# A nanobody against a bacterial peptidyl-prolyl cis-trans isomerase

## The starting design and how it sits

The starting design is a 121-residue nanobody directed at a bacterial peptidyl-prolyl cis-trans isomerase. Every structure and outcome here comes from computation, and none from experiment.

Target sequence: MPCTEKTGCRWITTSSASIDPAVITTSSGLQYVDLVVGLGVPVAAGQTVSVHYVGSRQNGDVFDTSLTRGTPFEFTLGQGHVIQGFDEGVVGMRVGGRRRLNIPADMAYAPNPPGGAPGGPLVFDVQLLKFW

Starting design: QVQLVESGGGLVQAGGSLRLSCAASGYIDSITHYGWFRQAPGKEREGVAAMDVEDGNTLYADSVKGRFTISRDKGKNTVYLQMDSLKPEDTATYYCAALREVEDYTFEIHWGQGTQVTVSS

Numbering is sequential along each chain, with no antibody scheme applied. In CDR2, the binder's D52, E54 and D55 form salt bridges with target K130, while its A50 and L59 join H33 of CDR1 around target F131. Framework F37 and CDR3 residues A97 and I109 rest on target L39. Elsewhere in CDR3, L99 lies against target V95 and G96, Y105 hydrogen bonds to target H52, and F107 covers target Q127 and L129.

Each variant is built on and compared with the reference, the best design so far, which is initially the starting design.

## CDR2 and CDR3 across the target's strands and loops

With N to Y at position 57 and Y to F at position 105 in place, the binder is predicted to bind about the same as the reference. Binder N57 only grazes target F131 and W132, whereas Y57 lies against target V95, K130 and F131 and hydrogen bonds to the F131 backbone. Binder F105 gives up the tyrosine's hydrogen bonds and settles by target L67 and R98 as the pose shifts. Gains and losses may cancel, and the reference stays.

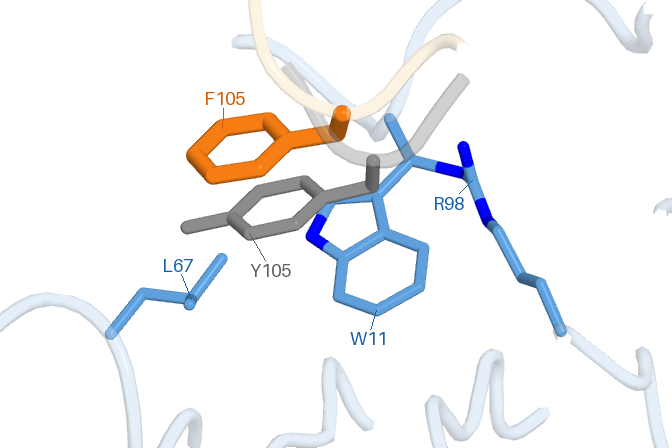
Y to F at position 105 near target W11, L67 and R98, with the old binder laid onto the new pose, the old side chain gray, the new one orange and target residues blue. These views use one predicted model apiece and draw its polar contacts as dashes; a bond that most other predictions lack is treated as absent in the text.

With L to M at position 59 and E to Y at position 108, predicted binding is far weaker than for the reference. Binder L59 sits against target V41, V43 and F131, while E108 merely brushes target T14. The variant has no reliable pose. Flexible methionine may fill the hydrophobic patch less well, but either mutation could be responsible.

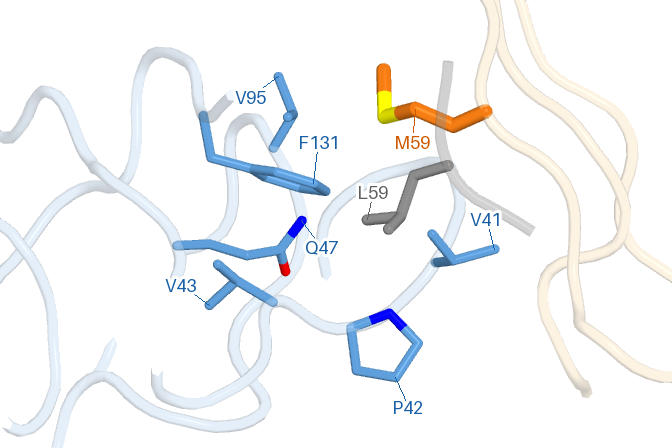
L to M at position 59, near target V41, V43 and F131.

The binder bearing D to L at position 52 and L to N at position 99 is expected to stick far worse than the reference. Leucine cannot keep the salt bridge from binder D52 to target K130, and asparagine brings a polar amide to the nonpolar contact with target V95 and G96. Both are plausible costs, though no dependable pose emerges to separate them.

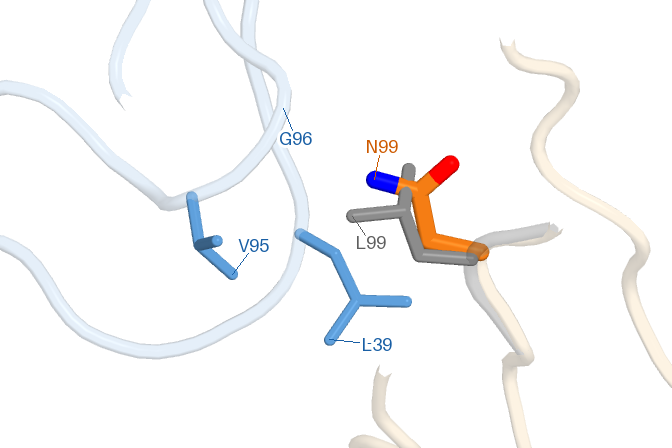
L to N at position 99 near target L39, V95 and G96, with the variant laid onto the earlier pose.

A to V at position 98, together with L to I at position 99, gives much poorer predicted binding. Binder A98 just reaches target L39, and L99 rests on target V95 and G96. Two adjacent side chains that branch close to the backbone might strain the base of CDR3, but the variant's placement is too uncertain to tell.

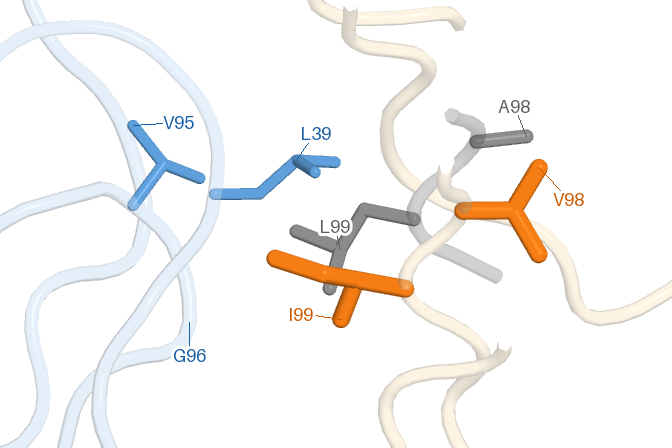
L to I at position 99 and A to V at position 98, near target L39, V95 and G96.

With L to I at position 59 and T to Y at position 106 in place, modelled binding is weaker than for the reference. Binder I59 keeps target V41 and F131 but loses V43. Binder Y106 reaches target T14, where threonine only skims target R10 and I12. The pose shifts and the binder's H33 and A50 both leave target F131, which may outweigh the new contact.

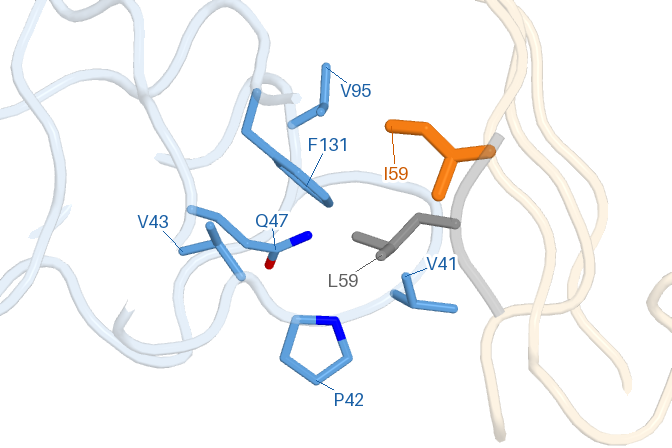
L to I at position 59, near target V41, V43 and F131.

## The far end of CDR3 and the K130 and L39 contacts

The binder bearing T to Y at position 106 and I to K at position 109 is predicted to stick worse than the reference. Binder T106 makes little contact, but I109 lies on target G38 and L39, a nonpolar spot likely to suit lysine poorly. No clear pose results, and since the previous variant also has Y106, lysine cannot take sole blame.

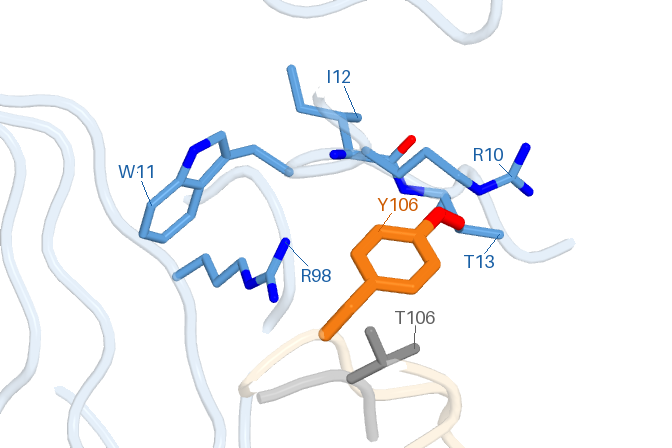
T to Y at position 106, near target R10, W11, I12 and R98.

With D to G at position 55 and T to Q at position 106, the binder is expected to bind far worse. Glycine removes the side chain of binder D55, which forms a salt bridge with target K130 and a hydrogen bond with target W132. That looks costlier than replacing the marginal T106 contact, although there is no trustworthy pose to confirm it.

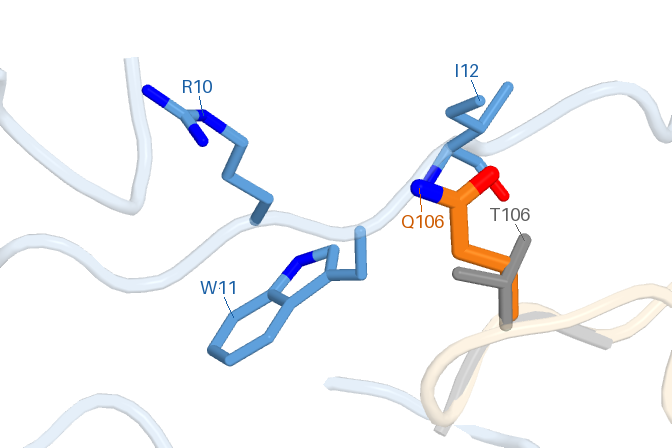
T to Q at position 106 near target R10, W11 and I12, with the variant laid onto the earlier pose.

D to I at position 52 with I to V at position 109 leaves predicted binding far weaker than for the reference. The binder again loses an acid facing target K130, while valine offers one carbon less to target G38 and L39. Either loss might account for the lack of a settled pose.

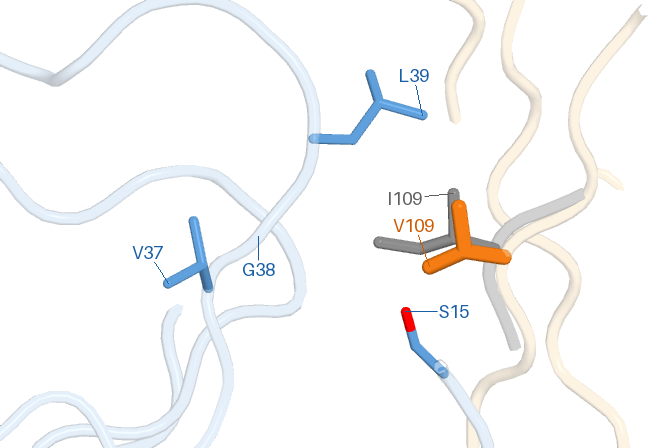
I to V at position 109 near target V37, G38 and L39, with the variant laid onto the earlier pose.

The binder bearing Y to F at position 34 and L to G at position 59 sticks far worse in the prediction. Binder Y34, in CDR1, hardly meets target L39 and loses only a hydroxyl. Glycine removes the whole side chain that covers target V41, V43 and F131, making it the likelier cause, but the variant cannot be placed reliably. The starting design remains the reference.

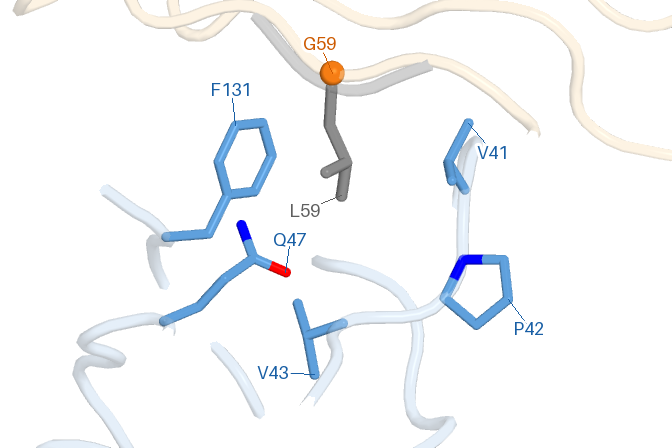
L to G at position 59 near target V41, V43 and F131, with the variant laid onto the earlier pose.

## The F131 patch, the G96 groove and the strand face

With N to Y at position 57 and L to I at position 99 in place, the binder is predicted to bind better, and it becomes the reference. Binder Y57 replaces a glancing contact with packing on target K130 and a hydrogen bond to the target F131 backbone. In the shifted pose, binder I99 trades target V95 for G38 and L39 while keeping G96, and binder L59 picks up V95. Each mutation has appeared earlier with a different partner and no gain, so the benefit seems to depend on context.

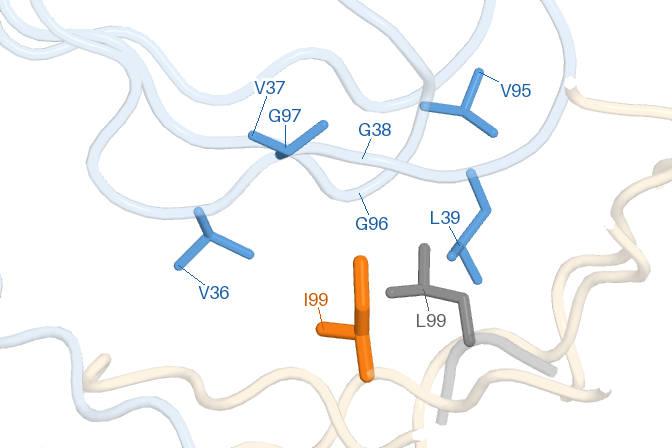
L to I at position 99, near target G38, L39, V95 and G96.

With D to R at position 104 and Y to F at position 105, computed binding is far stronger, and both mutations are carried forward. In the reference, binder Y105 touches target W11 and L67. F105 instead nestles among target H52, Y53, V54, L67, R98 and D125 to Q127, and hydrogen bonds to R98 through its backbone. Binder H33 also gains packing and a hydrogen bond at target L129. Binder D104 only grazes target M1, and R104 has no lasting contact. Losing the hydroxyl may let the ring sit deeper in this pose, though the charge reversal could contribute too.

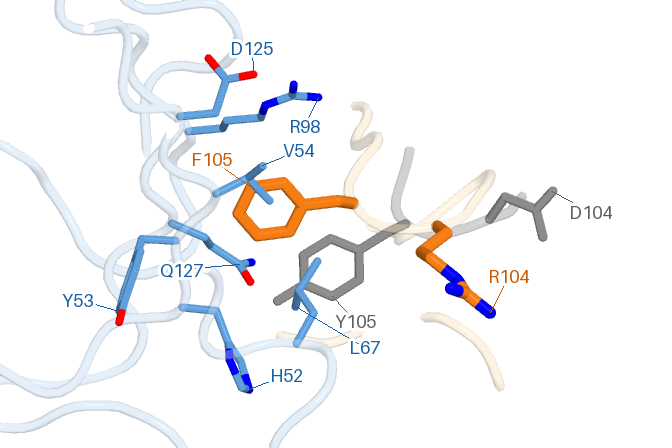
Y to F at position 105 and D to R at position 104, near target H52, Y53, V54, L67, R98 and Q127.

The binder bearing Y to N at position 57 and I to L at position 99 is expected to stick far worse than the reference. Restoring these starting residues costs position 57 its hold on target K130 and F131, leaving only W132, while binder L99 loses target V36 and G38 and regains V95. The pose shifts and binder H33 lets go of target L129. A recovered salt bridge from binder D52 to target K130 evidently does not compensate, so Y57 and I99 stay.

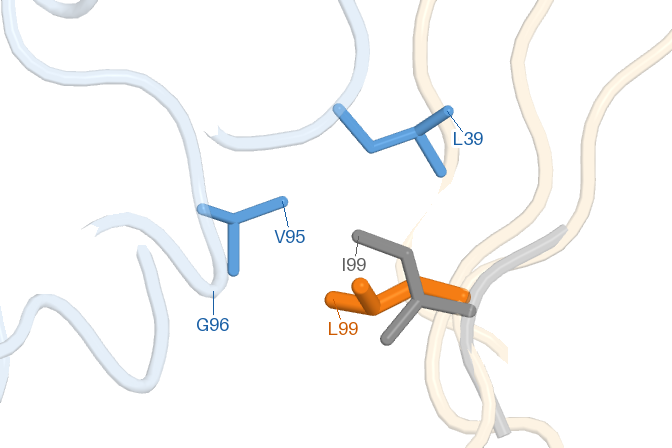
I to L at position 99 near target L39, V95 and G96, with the old binder laid onto the new pose.

## The rim and center of the interface

V to T at position 53 with R to V at position 100 improves predicted binding, and this variant becomes the reference. Neither binder position, in CDR2 and CDR3 respectively, holds a stable contact before or after. Binder Y57 adds target V95 and binder I99 loses target G38, but the contacts do not explain the gain. An indirect effect on loop shape or charge is possible.

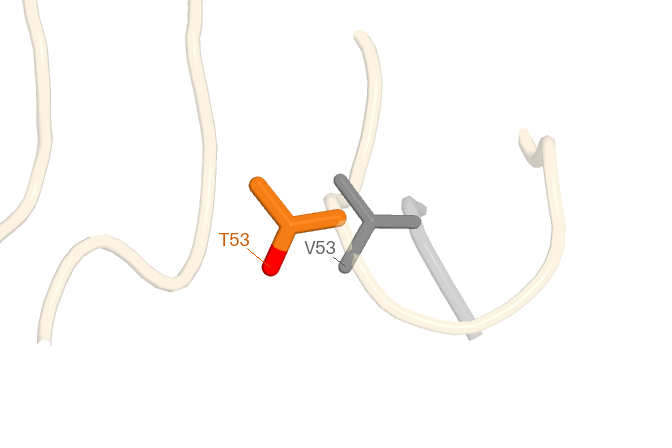
V to T at position 53, with no target residue close enough to be drawn.

With A to M at position 50 and F to Y at position 105 in place, modelled binding is far weaker than for the reference. Binder A50 rests on target L39, where methionine may be too large. Tyrosine returns a hydroxyl to the ring enclosed by target H52, Y53, V54 and their neighbors. Crowding at either site could explain why no convincing pose is found.

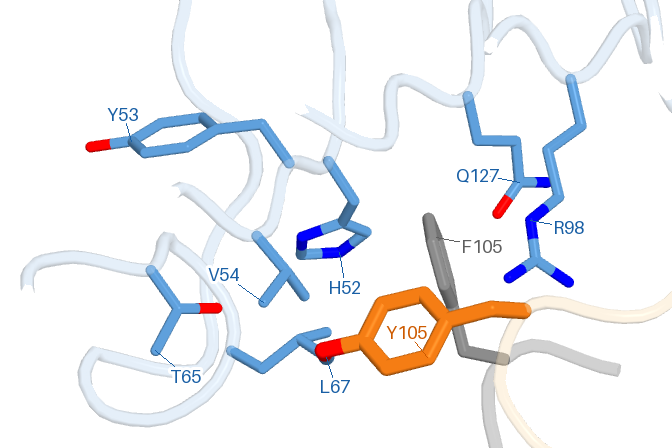
F to Y at position 105, near target H52, Y53, V54, L67 and Q127.

The binder bearing I to M at position 99 and T to D at position 106 is predicted to stick far worse. Binder M99 keeps target L39 and G96 and adds V36, while D106, like threonine, only brushes target R98. Neighboring binder F105 loses target Y53, hinting at a less snug ring, but such small changes hardly explain so large a drop.

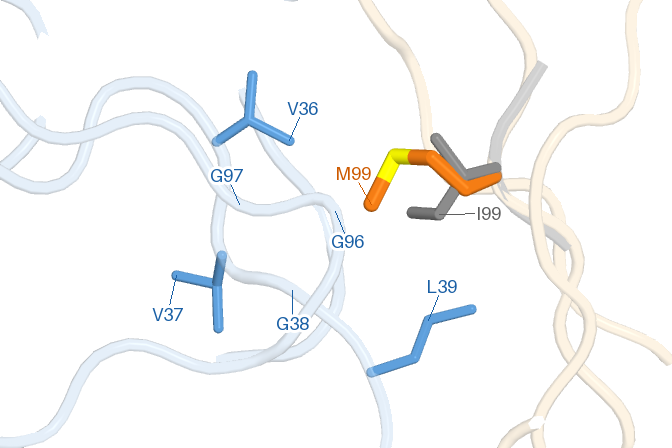
I to M at position 99 near target V36, L39 and G96, with the old binder laid onto the new pose.

With G to L at position 35 and L to I at position 59, the binder is expected to bind far worse. Binder G35 lies just within reach of target L39 and may leave no room for leucine. Isoleucine reshapes the side chain now resting on target G40, V95 and F131. Without a reliable pose, the two effects cannot be separated.

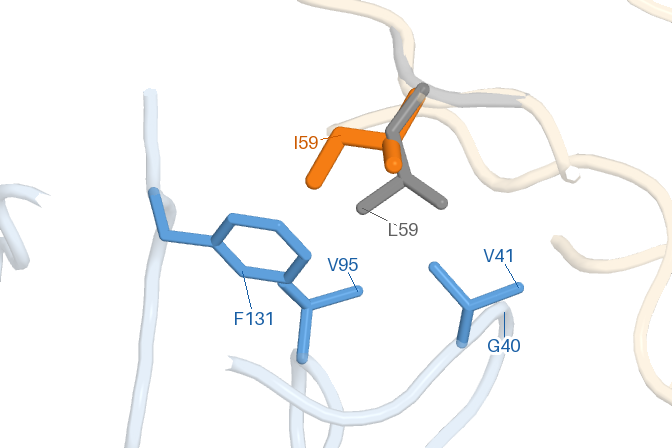
L to I at position 59 near target G40, V41, V95 and F131, with the variant laid onto the earlier pose.

With Y to W at position 57 and I to V at position 99 in place, predicted binding is about the same, and the reference stays. Binder W57 preserves the tyrosine's contacts, including the hydrogen bond to the target F131 backbone, and adds target W132. Binder V99 still meets target L39 and G96. The pair probably passes because it retains an aromatic ring and a beta-branched side chain.

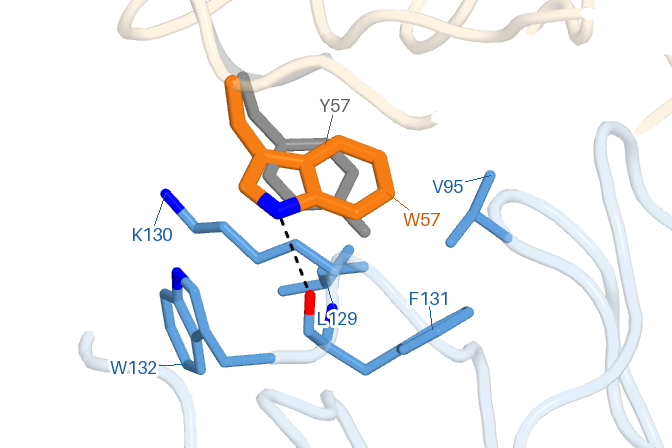
Y to W at position 57, near target V95, K130, F131 and W132.

## The resulting design

The best design overall carries T53, Y57, I99, V100, R104 and F105. It is predicted to bind far better than the starting design, with a confidently modelled interface.

Final design: QVQLVESGGGLVQAGGSLRLSCAASGYIDSITHYGWFRQAPGKEREGVAAMDTEDGYTLYADSVKGRFTISRDKGKNTVYLQMDSLKPEDTATYYCAAIVEVERFTFEIHWGQGTQVTVSS

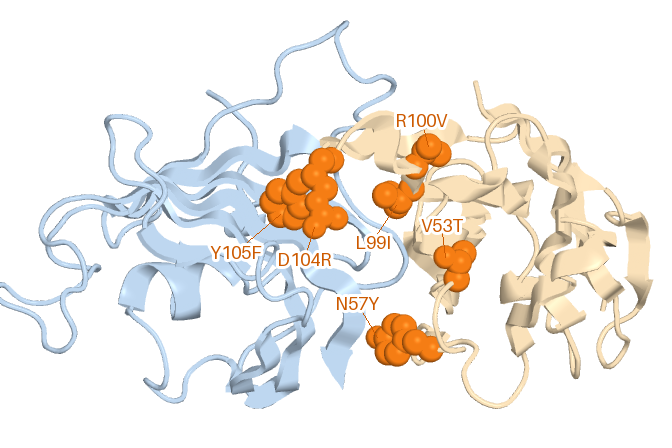
The whole final complex, with the target pale blue, the binder pale orange and side chains that differ from the start as orange spheres.

## What this target wants from a binder

The predictions favor phenylalanine at binder position 105, set among target H52, Y53, V54 and L67, with F107 alongside on target R98 and Q127. In the final model, binder R104 also hydrogen bonds to the target L67 backbone. They favor tyrosine or tryptophan at binder position 57, against target V95, K130 and F131, together with isoleucine or valine at position 99, against target L39 and G96. Because mutations come in pairs, these preferences describe combinations more securely than single residues.

Around this core, the favored design keeps binder H33 on target L129, D55 paired with target K130, and L59 on target V95 and F131. Target L39 is covered by the binder's nonpolar F37, A50 and I109.

The predictions argue against replacing binder L59, T106 or I109, enlarging binder G35, A50 or A98, or removing the acids at positions 52 and 55, although D52 forms no salt bridge in the final pose. Each of these changes appears only in variants expected to bind worse, always alongside a second mutation that may share the blame.